# Varying an antibody Fv against a secreted Gordonia protein

The target was a secreted protein from Gordonia, possibly a single domain of it.

Target sequence: MTPSRKTWMIAGAAATAVAAATLGAGPSSAADGKTQTTLYTLANGPCAGTVDVGVGHYPSQAVLFLQSNLLGVGPCSVDLTYTFTPRAGGPSKKFTRHIVGPGVWGTSRDIVSPGKPGIYDVTVSTNAPSVGATKMTIDIQPYRG

Its site was a surface of strands and neighbouring loops, mixing polar, charged and hydrophobic side chains. The binder was an antibody Fv, numbered here sequentially along each chain.

Starting design: VH: QVQLQESGPGLVAPSQSLSITCTVSGFSDPKTNDNWVRQPPGKGLEWLGMINRYGSTVYNSALKSRLSISKDNSKSQVFLKMNSLHTDDTARYYCARLSLFGDTYWGQGTTLTVSS VL: DIVLTQSPASLSASVGETVTITCRASGNIGRSLAWYQQKQGKSPQLLVYSASIRADGVPSRFSGSGSGTQYSLKINSLQPEDFGSYYCQHNKGGLSTFGGGTKLEIK

The two are predicted to dock like this:
């Protein structure tokens, strides 16, 4: 009795890591006074991937949240700029963070001072070809002791 | 309420492999990083590695040749595999989930004893 | 790899005292530093992230500070529930390490 032969099917998986990751790219949640979005970027250099971007309130200030997943074959970078525009009026204020790749970076969290307490429109931008929702809103709360 | 629960073999012989499963419930934010951390008896914490929401991993440099972290998002499970166990791998093994916004959640941990 | 050196390794203090625990990094970690509390037989709990941001629900008597390679955790007016071990952790460059820990004993 000869044993039956089983054929191994080799699945071509080369494209799935990037494509499979895109299903969750919806607008940010505003729960708990935090808002977020994800940008898909080509970066500067031989990389592409995602930057998860968030903003939250802190007493009379804001917290910038940032994490990234850049895949590629050589050094790359992207600058991420948050622009805070107060709805009550007054000048906008910008904060820029430098992201390097390739690589997976855990969440970075920085306190910034965009101005007086109140509602801000927050726009994110990059210095590389990027797509995704760029607008967020945050209500910066006063310090209460 | 968020809960993380590790489950593993408890006792394993040297040179064998470890598999531990972390099951997460009560959490829906997809933008998380999942970490494995161990603590030998009476000693400090040692970070083993992490996996992000896209399945990309980073490992402790000293252990990376023996480690594999994977996940199944449909089952809310994170997996740790470690090959070529030594008695020095005896420890409590924790999974920990970190949200984009800095919220952290730890399991109770599961004890692995590596002994012949 | 970045090495975190915590000091002291152990510390005894009375309720009401103020203590400071330090964490020195072998290279610049850009304030990517967290502090954890671990009570005996329990999982670690986050106290501080990004060097100085308190996690939700952490009492204001805990404060973190520092930049570059030098970081500290200050606990004002110690309470009986502050007994346990404290760890710093960095997360620069996608890699992470813990400090060796500080055991805080209440007199």
């Amino acid at each position: 009795m000869t044993p039956s032969r089983k054929t191994w099917m080799i699945a071509g998986a080369a494209a799935t890591a990037v494509a499979a990751a895109t299903l969750g790219a919806g607008p940010s949640s505003a729960a708990d006074g935090k808002t977020q979005t994800t940008l898909y970027t080509l970066a500067n250099g031989p990389c592409a991937g995602t930057v998860d971007v968030g903003v939250g309130h802190y007493p009379s200030q804001a917290v910038l949240f940032l994490q990234s997943n850049l895949l590629g074959v050589g050094p790359c970078s992207v600058d991420l700029t948050y622009t805070f525009t107060p709805r009550a009026g007054g000048p906008s204020k910008k904060f820029t963070r430098h992201i390097v790749g390739p690589g997976v970076w855990g969440t970075s969290r920085d306190i910034v001072s965009p101005g007086k307490p109140g509602i801000y429109d927050v726009t994110v931008s990059t210095n590389a070809p990027s797509v995704g929702a760029t607008k967020m809103t945050i209500d910066i709360q006063p310090y209460r002791g | 309420q968020v809960q993380l629960q590790e489950s593993g073999p408890g006792l394993v012989a040297p040179s064998q492999s470890l598999s531990i499963t972390c099951t997460v419930s009560g959490f829906s934010d997809p933008k998380t990083n999942d970490n494995w951390v161990r603590q030998p008896p009476g000693k400090g914490l040692e970070w083993l590695g992490m996996i992000n929401r896209y399945g990309s991993t980073v490992y402790n440099s000293a252990l990376k040749s023996r480690l594999s972290i994977s996940k199944d998002n449909s089952k809310s499970q994170v997996f740790l595999k470690m090959n070529s166990l030594h008695t020095d791998d005896t420890a409590r093994y924790y999974c920990a989930r970190l949200s984009l916004f800095g919220d952290t959640y730890w399991g109770q941990g599961t004890t692995l004893t590596v002994s012949s | 790899d970045i090495v975190l050196t915590q000091s002291p390794a152990s510390l005894s203090a009375s309720v009401g005292e103020t203590v400071t625990i330090t964490c020195r990094a072998s290279g610049n970690i850009g304030r990517s530093l967290a502090w954890y509390q671990q009570k005996q037989g329990k999982s670690p709990q986050l106290l501080v992230y990004s060097a100085s941001i308190r996690a939700d629900g952490v009492p204001s008597r805990f404060s973190g500070s520092g930049s570059g390679t030098q970081y500290s955790l200050k606990i004002n007016s110690l309470q009986p529930e502050d007994f346990g071990s404290y760890y710093c952790q960095h997360n620069k460059g996608g890699l992470s390490t813990f400090g060796g820990g500080t055991k805080l004993e209440i007199k």

All structures and binding effects came from structure prediction, so they are informed guesses rather than measurements.

At the start, heavy-chain L100 and F101 in CDR-H3 lay against target Q36 and F65. Heavy-chain CDR-H1 and CDR-H2 supplied polar contacts, including a salt bridge from R53 to target D52, while the light chain met target Y58, R109 and I111. Each variant was built on, and compared with, the best design so far, called the working design.

## 1. Heavy-chain S56T, S99T and F101L with light-chain R54L

When these changes were introduced, predicted binding declined sharply, and no reliable pose emerged. Heavy-chain S56 had hydrogen-bonded to target N69, and heavy-chain F101 had covered target K34, T35, Q36 and F65. The other positions had only grazed the target. Losing the aromatic ring was a plausible cause, though this variant did not isolate it.

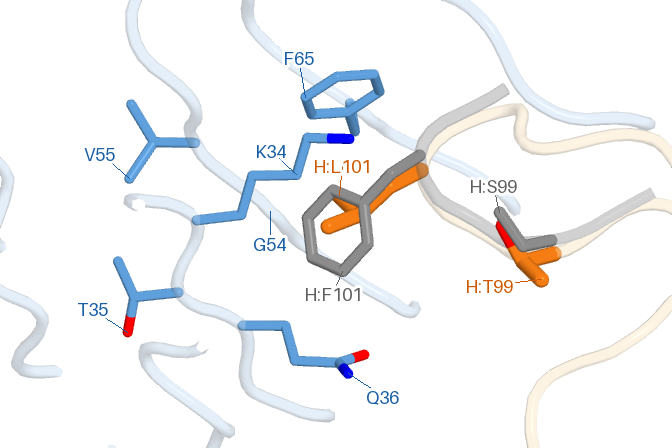
Heavy-chain F101L and S99T overlaid on the earlier pose near target K34, Q36 and F65, with old side chains gray, new ones orange and target residues blue. Dashes in these pictures mark polar contacts in a single prediction; the discussion ignores those that don't recur across predictions.

## 2. Heavy-chain L100S

In the presence of heavy-chain L100S, modelled binding appeared greatly diminished, with no dependable placement of the Fv. The leucine had nestled among target Q36, D52, F65 and Q67. Small, polar serine probably left that central space unfilled.

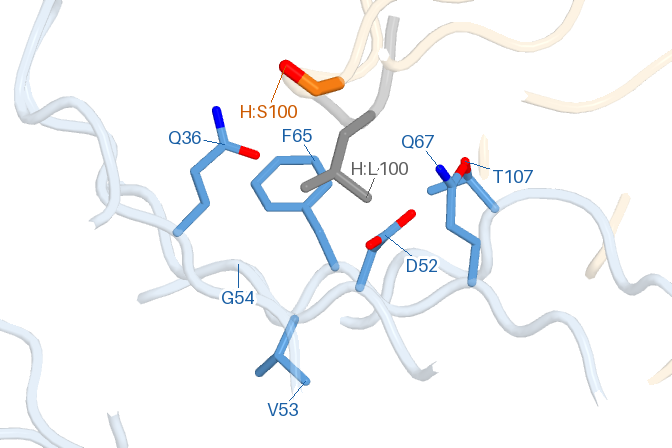
Heavy-chain L100S overlaid on the earlier pose among target Q36, D52, F65 and Q67.

## 3. Heavy-chain D29V with light-chain Y49R and S50G

Together, these changes strongly disfavored predicted binding and left the pose uncertain. Light-chain Y49 and S50 had both rested against target R109, with S50 also hydrogen-bonding to its backbone. Glycine removed that hydroxyl, and the new arginine may have repelled target R109. Heavy-chain D29 had only brushed target Q36.

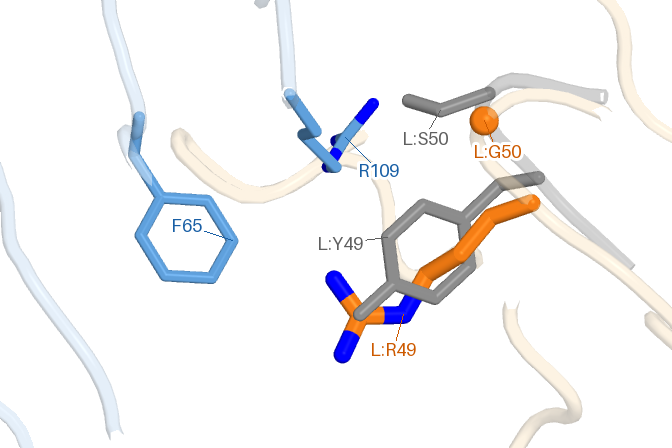
Light-chain Y49R and S50G overlaid on the earlier pose beside target F65 and R109.

## 4. Light-chain G93R

According to the structural model, light-chain G93R increased binding. The CDR-L3 glycine had scarcely reached target W105, whereas arginine lay against it in a shifted pose. A long, cationic side chain suits the face of a tryptophan ring, which likely explained the gain. This variant became the working design.

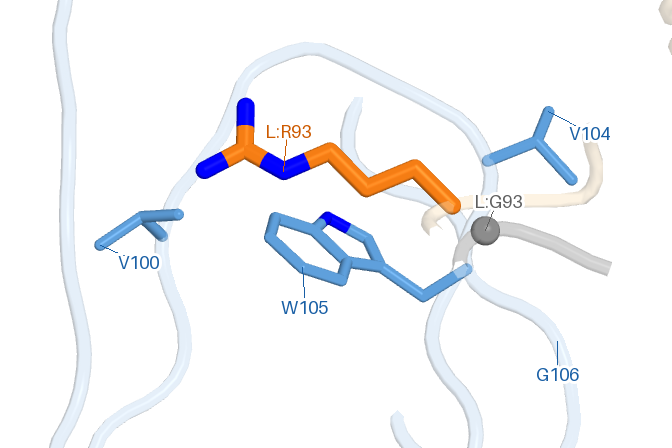
Light-chain G93R beside target V104, W105 and G106.

## 5. Heavy-chain F101L

When heavy-chain F101L was introduced alone, predicted binding fell steeply, and no trustworthy pose remained. The phenylalanine had spanned target K34, T35, Q36, G54 and F65. Leucine kept the hydrophobic character, but in this background its smaller surface apparently could not replace the ring.

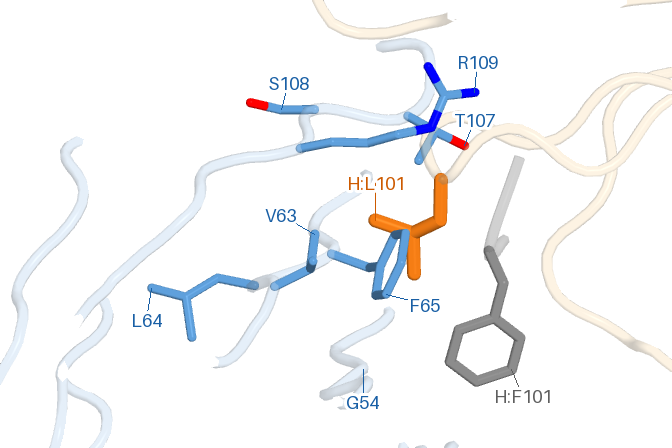
Heavy-chain F101L overlaid on the earlier pose near target G54, V63, F65 and R109.

## 6. Heavy-chain S28L and Y54R with light-chain G94Y

With these changes present, modelled binding appeared much weaker, and the Fv could not be placed reliably. Heavy-chain Y54 had hydrogen-bonded to target T50 and leaned on target T50 and N69, a fit that flexible arginine may not have reproduced. Tyrosine at light-chain 94 could also have crowded target V104 and G106. Heavy-chain S28 had made no lasting contact.

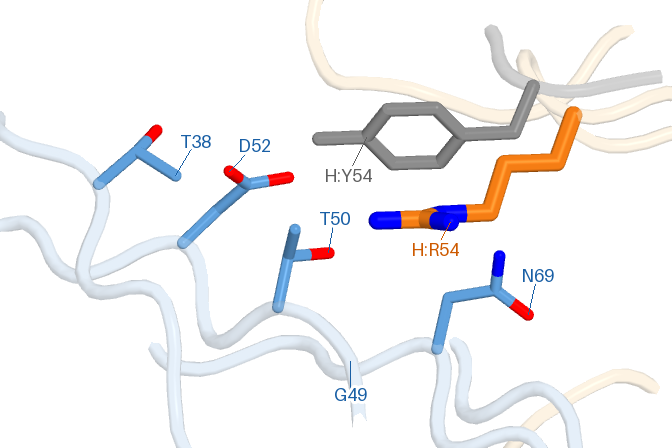
Heavy-chain Y54R overlaid on the earlier pose near target T50, D52 and N69.

## 7. Heavy-chain K31Y and L100E with light-chain R93M

This combination heavily disfavored predicted binding and gave no credible pose. It replaced heavy-chain K31, which had hydrogen-bonded to target Q36, and the arginine lying on target W105. It also put a negative charge where heavy-chain L100 had touched target D52 and F65. Repulsion and burial of that charge were likely culprits, but the effects could not be separated.

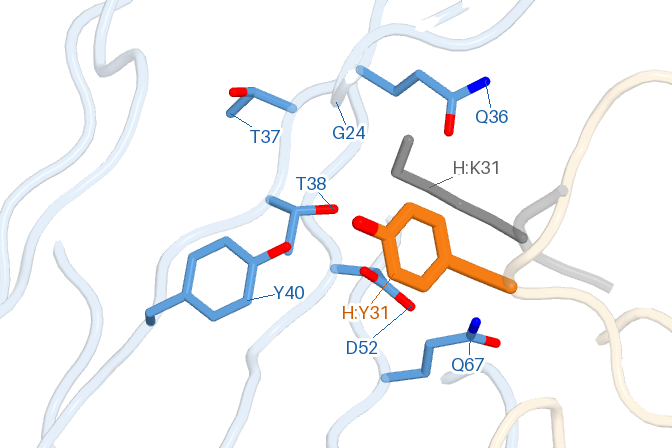
Heavy-chain K31Y overlaid on the earlier pose near target Q36, T37, T38 and D52.

## 8. Heavy-chain K31Y, F101L and D103E with light-chain S32D

According to the model, these changes increased binding. Heavy-chain Y31 gave up the lysine's hydrogen bond to target Q36, but formed one to target T38 and lay across target Q36, T37 and D52. Heavy-chain L101 still met target Q36, G54 and F65. Heavy-chain E103 lost the aspartate's salt bridge to target K34, and light-chain 32 remained without steady contact.

As the pose shifted, heavy-chain Y54 gained packing and a hydrogen bond with target D52, and heavy-chain L100 reached target V53. This rearrangement may have accommodated F101L, which had been so costly alone, though no single change could be credited. The whole set entered the working design.

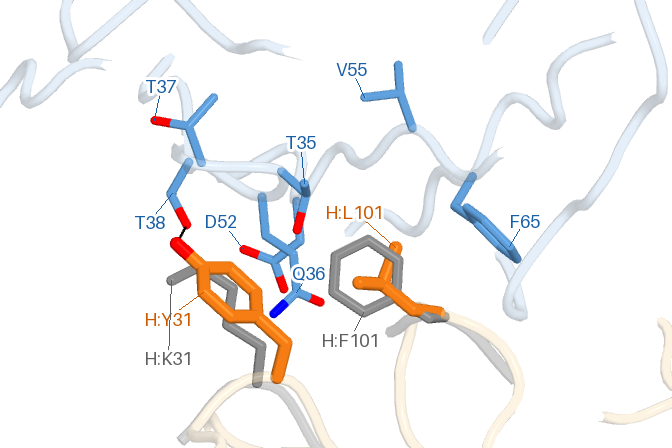
Heavy-chain F101L and K31Y near target Q36, T38, D52 and F65, with the old binder overlaid on the new pose.

## 9. Heavy-chain Y31H and S56T with light-chain K92Y

When these changes were made, predicted binding dropped sharply. Heavy-chain H31 hydrogen-bonded to target Q36 but lost the tyrosine's contacts with target T37 and T38. Heavy-chain T56 kept the bond to target N69 and touched target V104, while light-chain Y92 only grazed target W105. The pose moved, separating heavy-chain D29 from target Q36 and heavy-chain L101 from target G54. Histidine's shorter reach may have contributed.

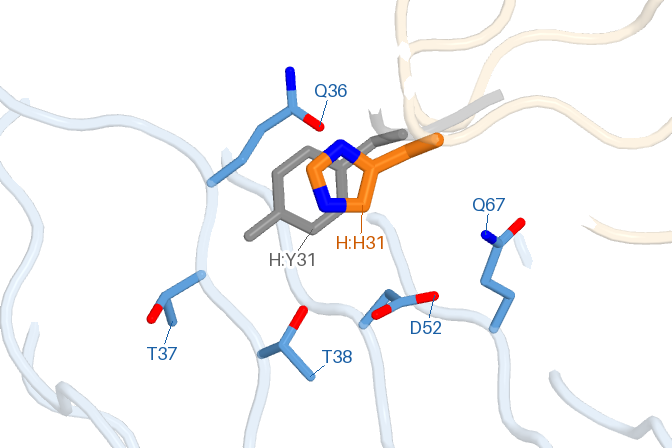
Heavy-chain Y31H beside target Q36, T37, T38 and D52.

## 10. Heavy-chain S99T with light-chain N91D and K92H

In the presence of these changes, modelled binding appeared enhanced. Heavy-chain 99 lost a faint touch on target R109, light-chain 91 traded a glancing contact with target G106 for one with T107, and light-chain 92 still made no steady contact. The pose shifted, but these contacts did not explain the gain. This variant became the working design.

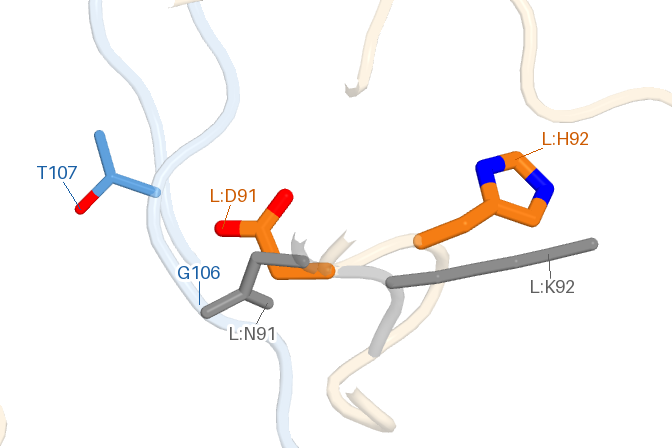
Light-chain N91D and K92H near target G106 and T107.

## 11. Heavy-chain Y31M, N33P and T104R with light-chain R93K

These changes strongly disfavored predicted binding, leaving the pose unresolved. Methionine could not supply heavy-chain Y31's hydrogen bond to target T38, nor proline heavy-chain N33's bond to target Q67. Lysine kept the charge of light-chain R93 but lacked its flat guanidinium group to lay against target W105. Any of these might have mattered. Heavy-chain T104 had had no stable target partner.

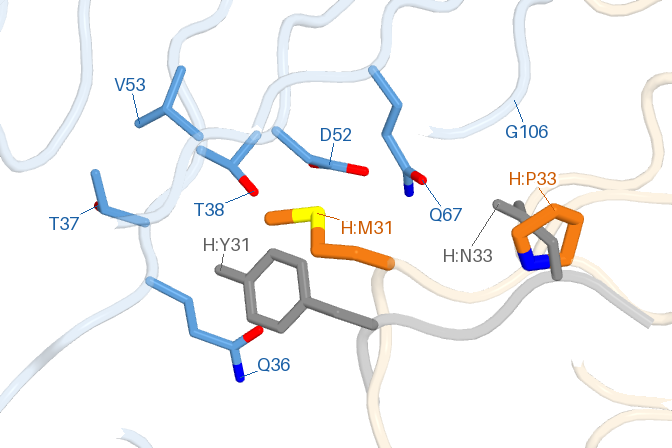
Heavy-chain Y31M and N33P overlaid on the earlier pose near target Q36, T38, D52 and Q67.

## 12. Heavy-chain Y31N

According to the model, heavy-chain Y31N decreased binding. Asparagine hydrogen-bonded to target Q36 and touched target D52, but missed target T37 and T38. In the shifted pose, heavy-chain N52 also lost its bond to target N69. This isolated change suggested that a small polar group could not replace tyrosine's broad ring and reach.

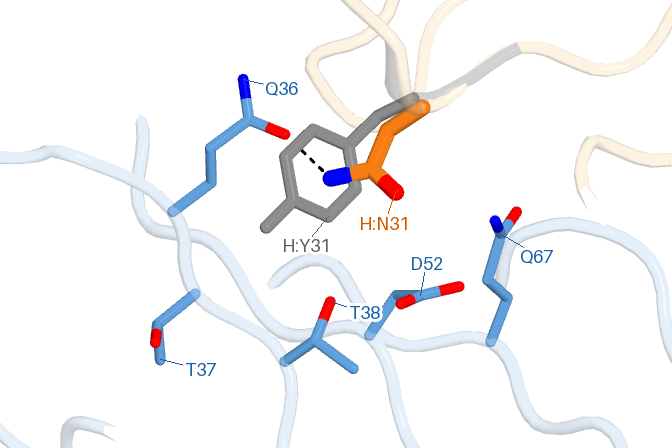
Heavy-chain Y31N beside target Q36, T37, T38 and D52.

## 13. Heavy-chain L100F

When heavy-chain L100F was introduced, predicted binding declined. Phenylalanine kept target D52, F65 and Q67, and added contact with target T107 and a backbone hydrogen bond with target R109. However, it lost target Q36, V53 and L66, and heavy-chain L101 slipped off target G54. Taken with serine's result, this suggested a space suited to leucine's size and branched shape.

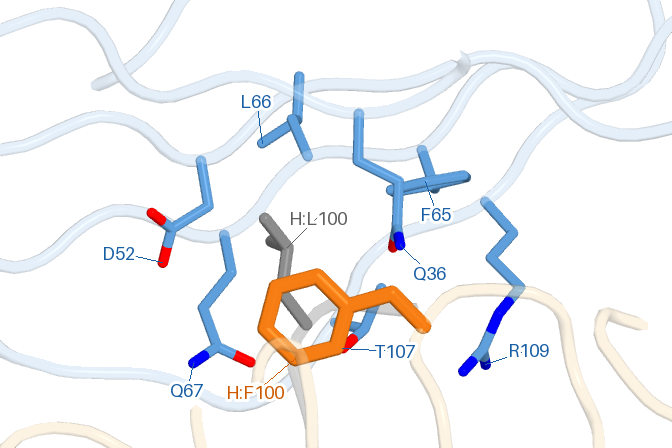
Heavy-chain L100F among target D52, F65, Q67, T107 and R109.

## 14. Light-chain R31L

In the presence of light-chain R31L, modelled binding appeared essentially unaffected. The CDR-L1 arginine had made no steady contact, whereas leucine settled against target D110 and I111. As the pose moved, light-chain D32 formed a salt bridge with target R109 and light-chain S52 hydrogen-bonded to target Y58. Meanwhile, light-chain Y49 came off target R109, and light-chain I53 off target I111. Gains and losses seemed to cancel, and the change was not kept.

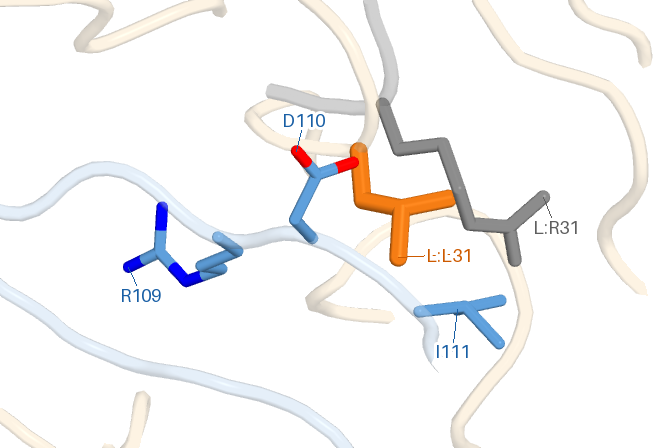
Light-chain R31L near target R109, D110 and I111, with the old binder overlaid on the new pose.

## 15. Heavy-chain Y31H, S56T, L98H and E103D

These heavy-chain changes disfavored predicted binding. H31 hydrogen-bonded to target Q36 and T38 but missed target T37, and T56 lost the serine's bond to target N69. Heavy-chain 98 and 103 had no steady contact before or after. With the shift in pose, heavy-chain V58 left target V104 and heavy-chain L100 left target Q67. Histidine's bond to target T38 was thus not enough in this combination.

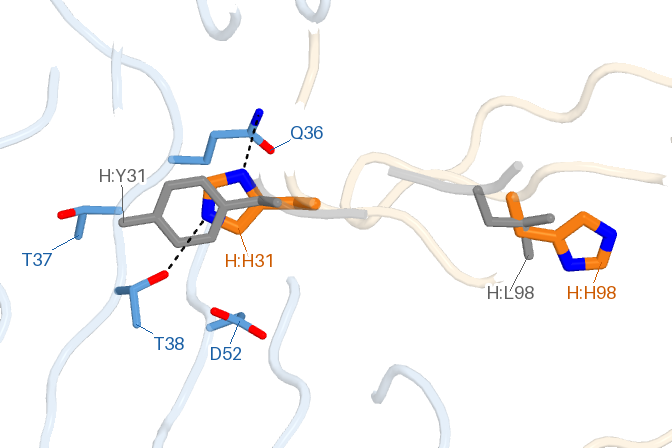
Heavy-chain Y31H and L98H, with target Q36, T37, T38 and D52.

## The final design and what the target favored

Variant 10 was the best overall, with a confidently modelled interface and far better predicted binding than the start. It carried heavy-chain K31Y, S99T, F101L and D103E, and light-chain S32D, N91D, K92H and G93R.

Final design: VH: QVQLQESGPGLVAPSQSLSITCTVSGFSDPYTNDNWVRQPPGKGLEWLGMINRYGSTVYNSALKSRLSISKDNSKSQVFLKMNSLHTDDTARYYCARLTLLGETYWGQGTTLTVSS VL: DIVLTQSPASLSASVGETVTITCRASGNIGRDLAWYQQKQGKSPQLLVYSASIRADGVPSRFSGSGSGTQYSLKINSLQPEDFGSYYCQHDHRGLSTFGGGTKLEIK

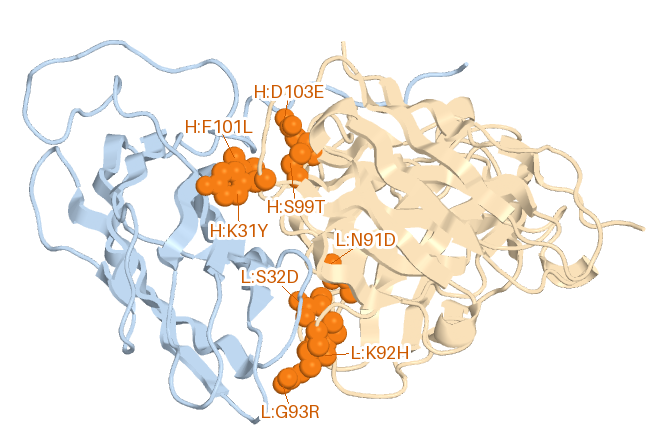
The final complex, with the target pale blue, the binder pale orange and side chains that differ from the start as orange spheres.

The predictions favored a hydrophobic CDR-H3 against target Q36 and F65, with leucine at heavy-chain 100 rather than a small polar or bulky aromatic residue. Heavy-chain 101 depended on context: leucine was tolerated in place of phenylalanine only alongside the other changes of variant 8. On either side, the model favored tyrosine at heavy-chain 31, lying across target Q36 and T37 and bonding to T38, and arginine at light-chain 93 against target W105.

The favored designs also kept polar partners around this centre: heavy-chain N33 for target Q67, heavy-chain R53 and Y54 for target D52, and heavy-chain N52 and S56 for target N69. Light-chain Y49 and S50 covered target R109. Evidence for these came only from contacts or combined changes, so it was weaker.

The predictions argued against shortening heavy-chain 31 and, more tentatively, against placing like charges beside target D52 or R109. New contacts at the edge brought no predicted benefit when they displaced existing ones.